The target is L antigen family member 3: MATGGDSNLEAGKLEFSLDVPFPSSHEALIALRSLSPDQEPRRGGISKQLSVSGSTLSVRWSADEARILRVSVSSFLDHLSLVIETMEMFGPSLLCDAAQVC

The starting antibody Fv, with its heavy and light chains each numbered sequentially: VH: EVQLVESGGGLVQPGGSLRLSCAASGFDFSLSSMNWVRQAPGKGLEWVGEISMEVINYTTHYAESVKGRFTISRDDSKNSLYLQMNSLKTEDTAVYYCARFPDPWYIIIDENSYIHPWGQGTTVTVSS VL: DIVMTQTPLSLSVTPGQPASISCKSSQSLRLFSYEIGLNWVLQKPGQSPQRLIYEASKRSSGVPDRFSGSGSGTDFTLKISRVEAEDVGVYYCMQNYDYPTFGQGTKLEIK

The predicted pose of the binder on its target:
Amino acid sequence: MATGGDSNLEAGKLEFSLDVPFPSSHEALIALRSLSPDQEPRRGGISKQLSVSGSTLSVRWSADEARILRVSVSSFLDHLSLVIETMEMFGPSLLCDAAQVC
Amino acid sequence: EVQLVESGGGLVQPGGSLRLSCAASGFDFSLSSMNWVRQAPGKGLEWVGEISMEVINYTTHYAESVKGRFTISRDDSKNSLYLQMNSLKTEDTAVYYCARFPDPWYIIIDENSYIHPWGQGTTVTVSS
Amino acid sequence: DIVMTQTPLSLSVTPGQPASISCKSSQSLRLFSYEIGLNWVLQKPGQSPQRLIYEASKRSSGVPDRFSGSGSGTDFTLKISRVEAEDVGVYYCMQNYDYPTFGQGTKLEIK
Repeated sequence: MATGGDSNLEAGKLEFSLDVPFPSSHEALIALRSLSPDQEPRRGGISKQLSVSGSTLSVRWSADEARILRVSVSSFLDHLSLVIETMEMFGPSLLCDAAQVC
Repeated sequence: EVQLVESGGGLVQPGGSLRLSCAASGFDFSLSSMNWVRQAPGKGLEWVGEISMEVINYTTHYAESVKGRFTISRDDSKNSLYLQMNSLKTEDTAVYYCARFPDPWYIIIDENSYIHPWGQGTTVTVSS
Repeated sequence: DIVMTQTPLSLSVTPGQPASISCKSSQSLRLFSYEIGLNWVLQKPGQSPQRLIYEASKRSSGVPDRFSGSGSGTDFTLKISRVEAEDVGVYYCMQNYDYPTFGQGTKLEIK
């Protein structure tokens, strides 16, 4: 049963956020494309919002349970590491062709 | 000045086809998810469909009532949104609006990201 | 699909008096803390629709402060503190938590 007042206190949802700076807005947009491959942002008791402002990629999670949140964040960090490593080793243009953001 | 202008409406017979256009200006069209909404005479607003940004692969979604008959496309180089309507029915008679709705899950923040215009509409009449 | 239900469907108000419109969704529209996928749209006679309120309570640019939105979860309200002649038209709630859907509309008239 929901109580009045403040929905944050009553939600039962766990939230987490991460800000990832990139050298340019171009690279942040490529990262956004690479990290959001045609998946529904709301499934399995987890929701994920991706945004780009300037050269910063921001991610917000909302999850029903801490275990689901931790798995999702860990998976994202693994993919992010790959994206950053690819940009550093081969330049962002390799991801650009695959993501079609150029 | 932020603007959306629809065109291409007209009279068409059942079973016919029509293509609507929407010209956008005054905001970054390429970083916007775009929508078609219609309003039958004397009725409320009905969402028709959406097309996402290039960065999210231009994915499209449609209301069940038009799925398989209508196709949304866009040309970012021309700041234009399109609605191809095939196999038209009398129930498709409406004023058709294009609109920029916020995408709550994929957000590109720029100087115009909070401006969510609607066009003036274009009328489609499907009758014998 | 998320079904949006408005009440009342028609409202007749003396100028200067308050008005209140209710909107109920078939499921929660909560995105995150303080982010709710609920909008209010006004269509004045002979005009195209225009957005009044987004995220349940935030006024769009140029919307007078006599308009206020509130609510969370599944229950939402639009209030006009003092109705003016220019406020006539049809008011729609609309969700953009998922693929957009609209309420039936509430026709506001001056009596």

Every structure and binding outcome here is a computational prediction, and none comes from an assay.

## Trial 1: Heavy 107 and light 31

Is heavy I107S + light L31I beneficial, detrimental or neutral? Strongly detrimental to predicted binding. Heavy Ile107, in CDR-H3, lies against target Gln49 and Ser51, while its backbone hydrogen-bonds to Leu50 and Val52 of the same target strand. Light Leu31 has no consistent contact.

The variant cannot be placed reliably on the target. Serine may offer too little bulk to support the strand pairing, though the two mutations aren't tested separately.

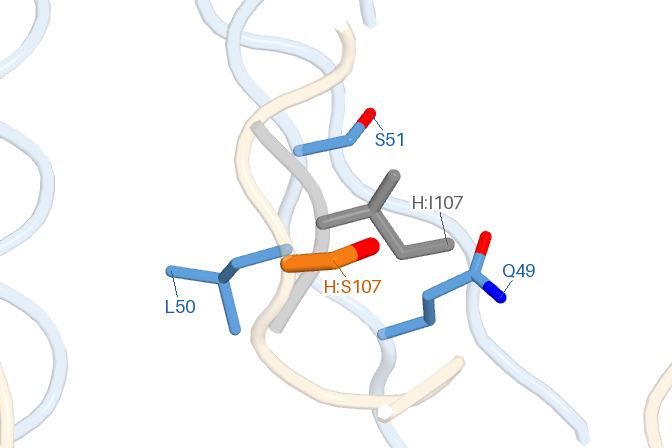
Heavy I107S overlaid on the earlier pose, with the old side chain gray, the new one orange, and target Gln49, Leu50 and Ser51 blue. The close-ups each come from a single predicted structure, whose polar contacts are dashed; a bond that most other predictions lack is treated as absent in the text.

## Trial 2: Heavy 108

What's the verdict on heavy I108D? Very unfavorable, with much weaker predicted binding. Heavy Ile108 rests on target Leu29 and Val52, a hydrophobic patch where helix meets strand. With aspartate, no dependable binding arrangement emerges, probably because burying a charge against those side chains is costly.

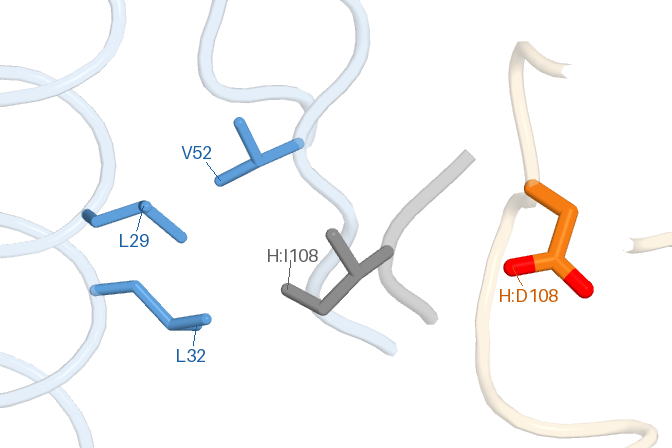
Heavy I108D overlaid on the earlier pose, beside target Leu29, Leu32 and Val52.

## Trial 3: Light 35

What is the expected outcome of light E35Q? Probably improved binding, and this becomes the best design so far. In CDR-L1, light Glu35 forms a salt bridge with target Arg60, whereas glutamine hydrogen-bonds to target Gln49. A neutral amide may shed its surrounding water more cheaply, but the contacts alone don't explain the gain.

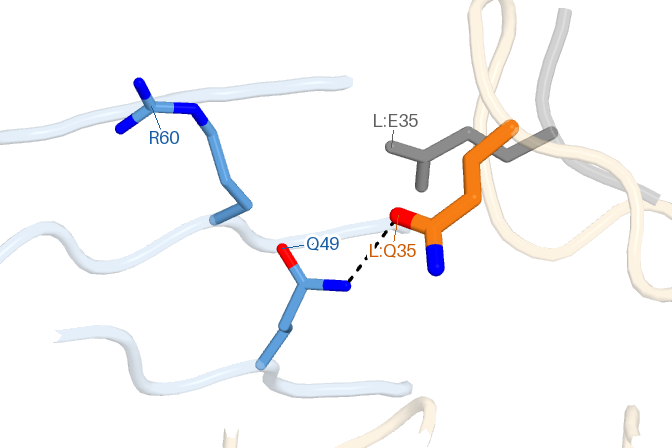
Light E35Q with target Gln49 and Arg60.

## Trial 4: Heavy 106, light 31 and 34

Should we expect heavy Y106I + light L31I + light Y34D to change binding? Yes, the prediction improves, and all three mutations carry forward. Heavy Tyr106 touches target Ser36 and Leu50, while isoleucine sits against Leu32 and Leu50, a more uniformly hydrophobic match. Light Tyr34 leans on target Arg60, and aspartate turns that contact into a salt bridge.

Light 31 only grazes the target with either side chain. Elsewhere, heavy Val55 gains a backbone hydrogen bond to target Arg33. The new packing and charge pairing could both help, but the credit belongs to the set.

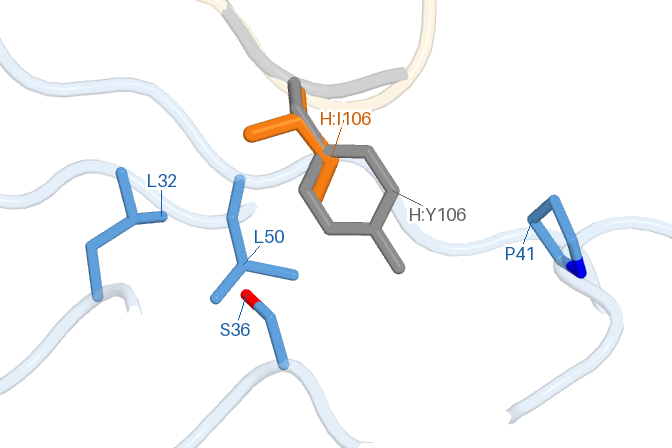
Heavy Y106I with target Leu32, Ser36, Pro41 and Leu50.

## Trial 5: Light 30 and 35

Does light R30L + light Q35E help, hurt or make no difference? It makes little predicted difference and isn't kept. Light Arg30 has a salt bridge with target Glu10, which leucine merely brushes. Back as glutamate, light 35 retains the hydrogen bond to target Gln49 and adds a salt bridge with Arg60. One charge pair may compensate for the other, so glutamate looks workable in this setting.

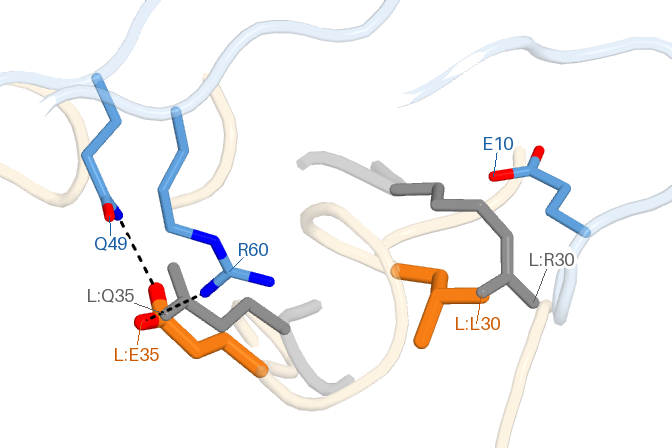
Light Q35E and light R30L with target Glu10, Gln49 and Arg60.

## Trial 6: Heavy 102 and light 33

How does heavy P102I + light S33E fare? Unfavorably, with weaker computed binding. Light Ser33 hydrogen-bonds to target Glu15 through both backbone and side chain, and glutamate keeps only the backbone bond. Heavy 102 has no stable contact before or after.

Heavy Val55 also loses its bond to target Arg33, and heavy Ile107 its contact with target Ser51. Removing proline might loosen CDR-H3, or the neighboring glutamates might repel, but neither cause is isolated.

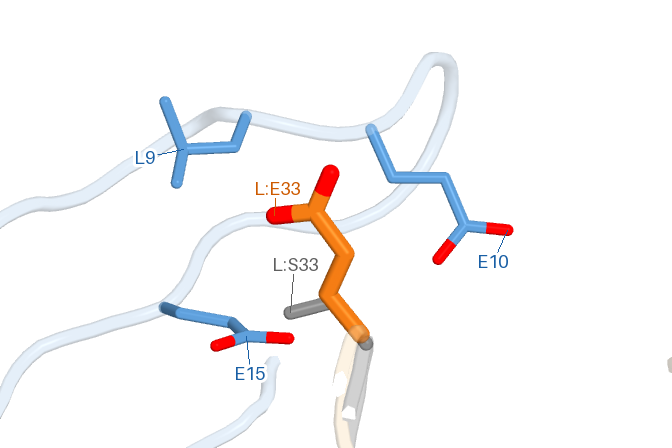
Light S33E with target Leu9, Glu10 and Glu15.

## Trial 7: Heavy 106 and light 97

What should we expect from heavy I106E + light Y97R? Probably greatly diminished binding. Heavy Ile106 nestles against target Leu32 and Leu50, and light Tyr97, in CDR-L3, lies against target Arg42.

The variant's placement is too uncertain to read new contacts. Either mutation could be responsible, since one brings a charge to a greasy patch and the other brings two positive charges together.

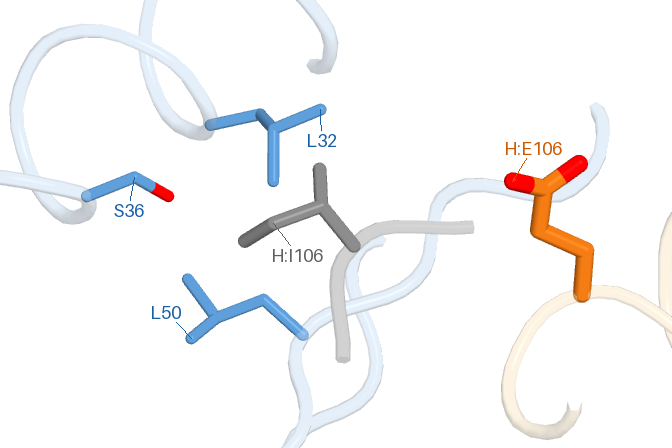
Heavy I106E overlaid on the earlier pose, near target Leu32, Ser36 and Leu50.

## Trial 8: Heavy 105

Will heavy W105E leave binding intact or change it? It is predicted to change it for the worse. Heavy Trp105 spreads across target Pro41, Ser47, Lys48 and Gln49. Glutamate preserves the backbone bond to target Leu50 but trades that packing for a salt bridge with Arg42, which heavy Pro104 now touches too. The charge pair apparently cannot replace the broad face of the ring.

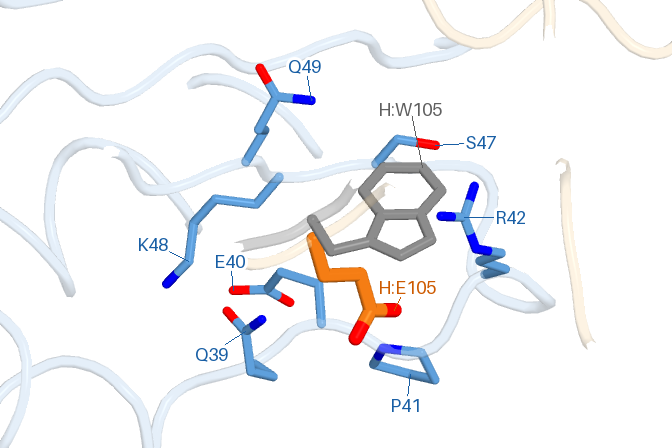
Heavy W105E with target residues including Pro41, Arg42, Ser47, Lys48 and Gln49.

## Trial 9: Heavy 107, light 35 and 98

Is heavy I107V + light Q35R + light D98I a gain, a loss or neither? A large loss in modelled binding. Valine at heavy 107 keeps isoleucine's contacts with the target strand. Arginine at light 35 gives up the hydrogen bond to target Gln49 and only skims that residue and Arg60. Isoleucine at light 98 touches target Glu40 and Arg42 but loses aspartate's salt bridge with the latter.

Heavy Val55's bond to target Arg33 also disappears. A poorer charge match to the target's arginines is a plausible explanation.

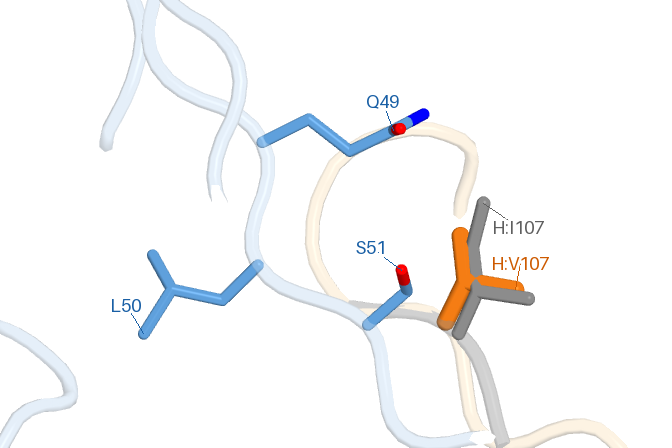
Heavy I107V with target Gln49, Leu50 and Ser51.

## Trial 10: Heavy 56, light 30 and 33

What's the verdict on heavy I56L + light R30Q + light S33E? Neutral: predicted binding is about the same, and the best design so far stands. Heavy 56 shifts a glancing contact from target Arg33 to Ser36. Light 30 loses its salt bridge and scarcely reaches target Glu10. Light 33 again keeps only its backbone bond to target Glu15, but now also rests against Leu9. S33E thus seems tolerable in some company, a reason not to blame it alone for trial 6.

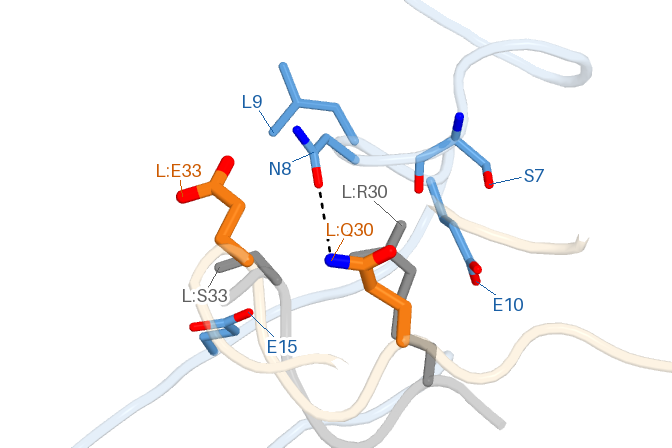
Light S33E and light R30Q with target residues including Leu9, Glu10 and Glu15.

## Trial 11: Heavy 105 and light 98

What is the expected effect of heavy W105V + light D98Y? Probably weaker binding. Heavy Val105 keeps the backbone bond to target Leu50, but of tryptophan's packing partners it reaches only Pro41. Light 98 exchanges its packing and salt bridge with target Arg42 for a hydrogen bond to Glu40.

Heavy Pro104 picks up target Arg42, while heavy Ile106 loses target Leu50 and heavy Val55 its bond to target Arg33. Both thinner packing and the missing charge pair may contribute.

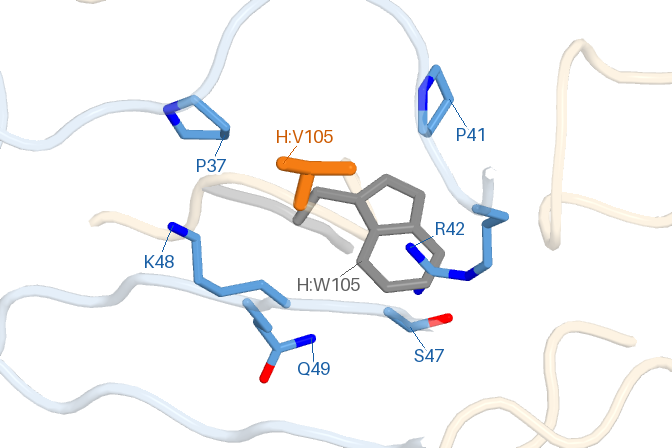
Heavy W105V with target residues including Pro41, Arg42, Ser47 and Gln49.

## Trial 12: Heavy 105 and light 34

Should heavy W105L + light D34Y preserve binding or alter it? Alter it, and the prediction is far worse. Heavy Leu105 holds the backbone bond to target Leu50 and touches Arg42 and Gln49, but loses Pro41, Ser47 and Lys48. Heavy Pro104 again gains target Arg42. Restoring tyrosine at light 34 reduces the salt bridge with target Arg60 to a faint touch. Weakening both sites together may explain the size of the drop.

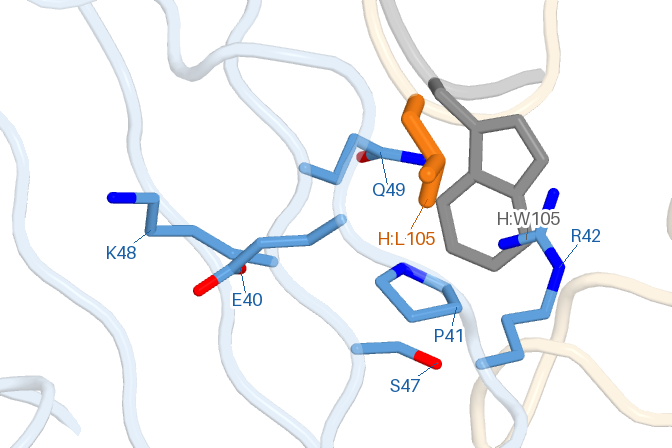
Heavy W105L with target residues including Pro41, Arg42, Lys48 and Gln49.

## Trial 13: Heavy 52 and 109

Is heavy S52R + heavy I109V beneficial, detrimental or neutral? Beneficial to predicted binding, so it becomes the best design so far. Heavy 52, in CDR-H2, makes no lasting target contact as either residue. Heavy Val109 keeps isoleucine's backbone bond to target Val52 and its packing against Ser53, while heavy Val55 loses its bond to target Arg33. These contacts don't account for the improvement.

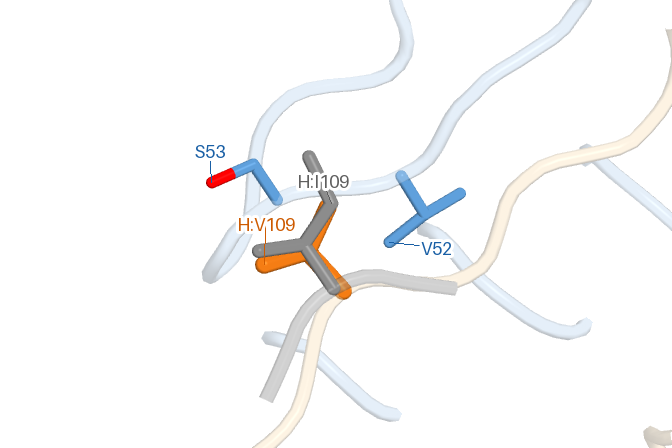
Heavy I109V with target Val52 and Ser53.

## Trial 14: Light 60

How does light S60D turn out? Neutral, with computed binding essentially unchanged, so it isn't adopted. Neither serine nor aspartate at this CDR-L2 position engages the target consistently, which probably leaves the new charge little to act on.

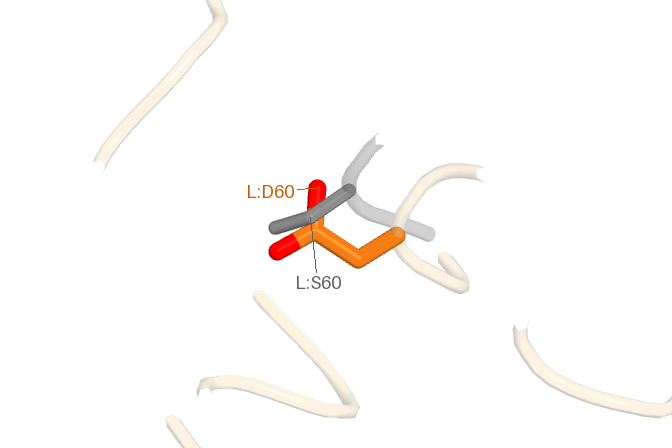
Light S60D, with no target residue close enough to draw.

## What the target wants

The overall best design comes from trial 13 and carries heavy S52R + Y106I + I109V and light L31I + Y34D + E35Q. It is predicted to bind far better than the start, with a confidently modelled interface.

Its sequence: VH: EVQLVESGGGLVQPGGSLRLSCAASGFDFSLSSMNWVRQAPGKGLEWVGEIRMEVINYTTHYAESVKGRFTISRDDSKNSLYLQMNSLKTEDTAVYYCARFPDPWIIIVDENSYIHPWGQGTTVTVSS VL: DIVMTQTPLSLSVTPGQPASISCKSSQSLRIFSDQIGLNWVLQKPGQSPQRLIYEASKRSSGVPDRFSGSGSGTDFTLKISRVEAEDVGVYYCMQNYDYPTFGQGTKLEIK

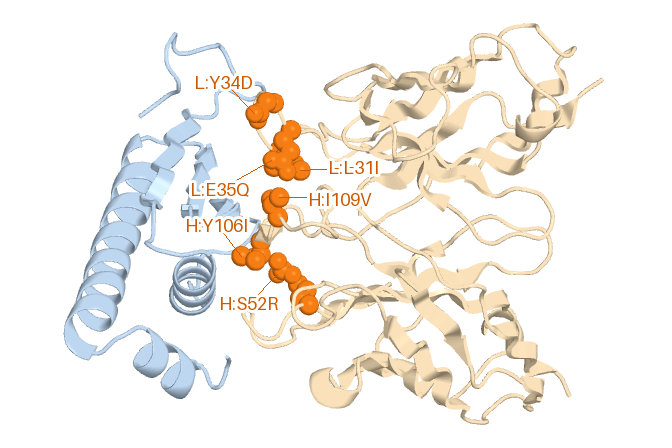
The final complex, with the target pale blue, the binder pale orange and side chains that differ from the start as orange spheres.

The predictions favor a CDR-H3 whose backbone, at heavy 105, 107 and 109, pairs with target Leu50 and Val52. Tryptophan is preferred at heavy 105: every replacement fares worse, though only glutamate is tested alone. Isoleucines at heavy 106 and 108 suit the patch formed by target Leu29, Leu32 and Leu50, and branched hydrophobic residues fit along the strand at heavy 107 and 109. Heavy Val55 adds packing on the target helix, although its hydrogen bond appears dispensable.

On the light chain, the favored design sets Asp34 against target Arg60, Asp98 against target Arg42, and Gln35 against target Gln49. Light Phe32 packs broadly but is never varied, while light 30 and 33 seem more forgiving.

The predictions argue against acidic residues on the hydrophobic patch and against giving up the ring at heavy 105. More tentatively, because these mutations come in combinations, they disfavor serine at heavy 107, removing the light-chain aspartates at 34 and 98, and placing arginine beside the target's own arginines.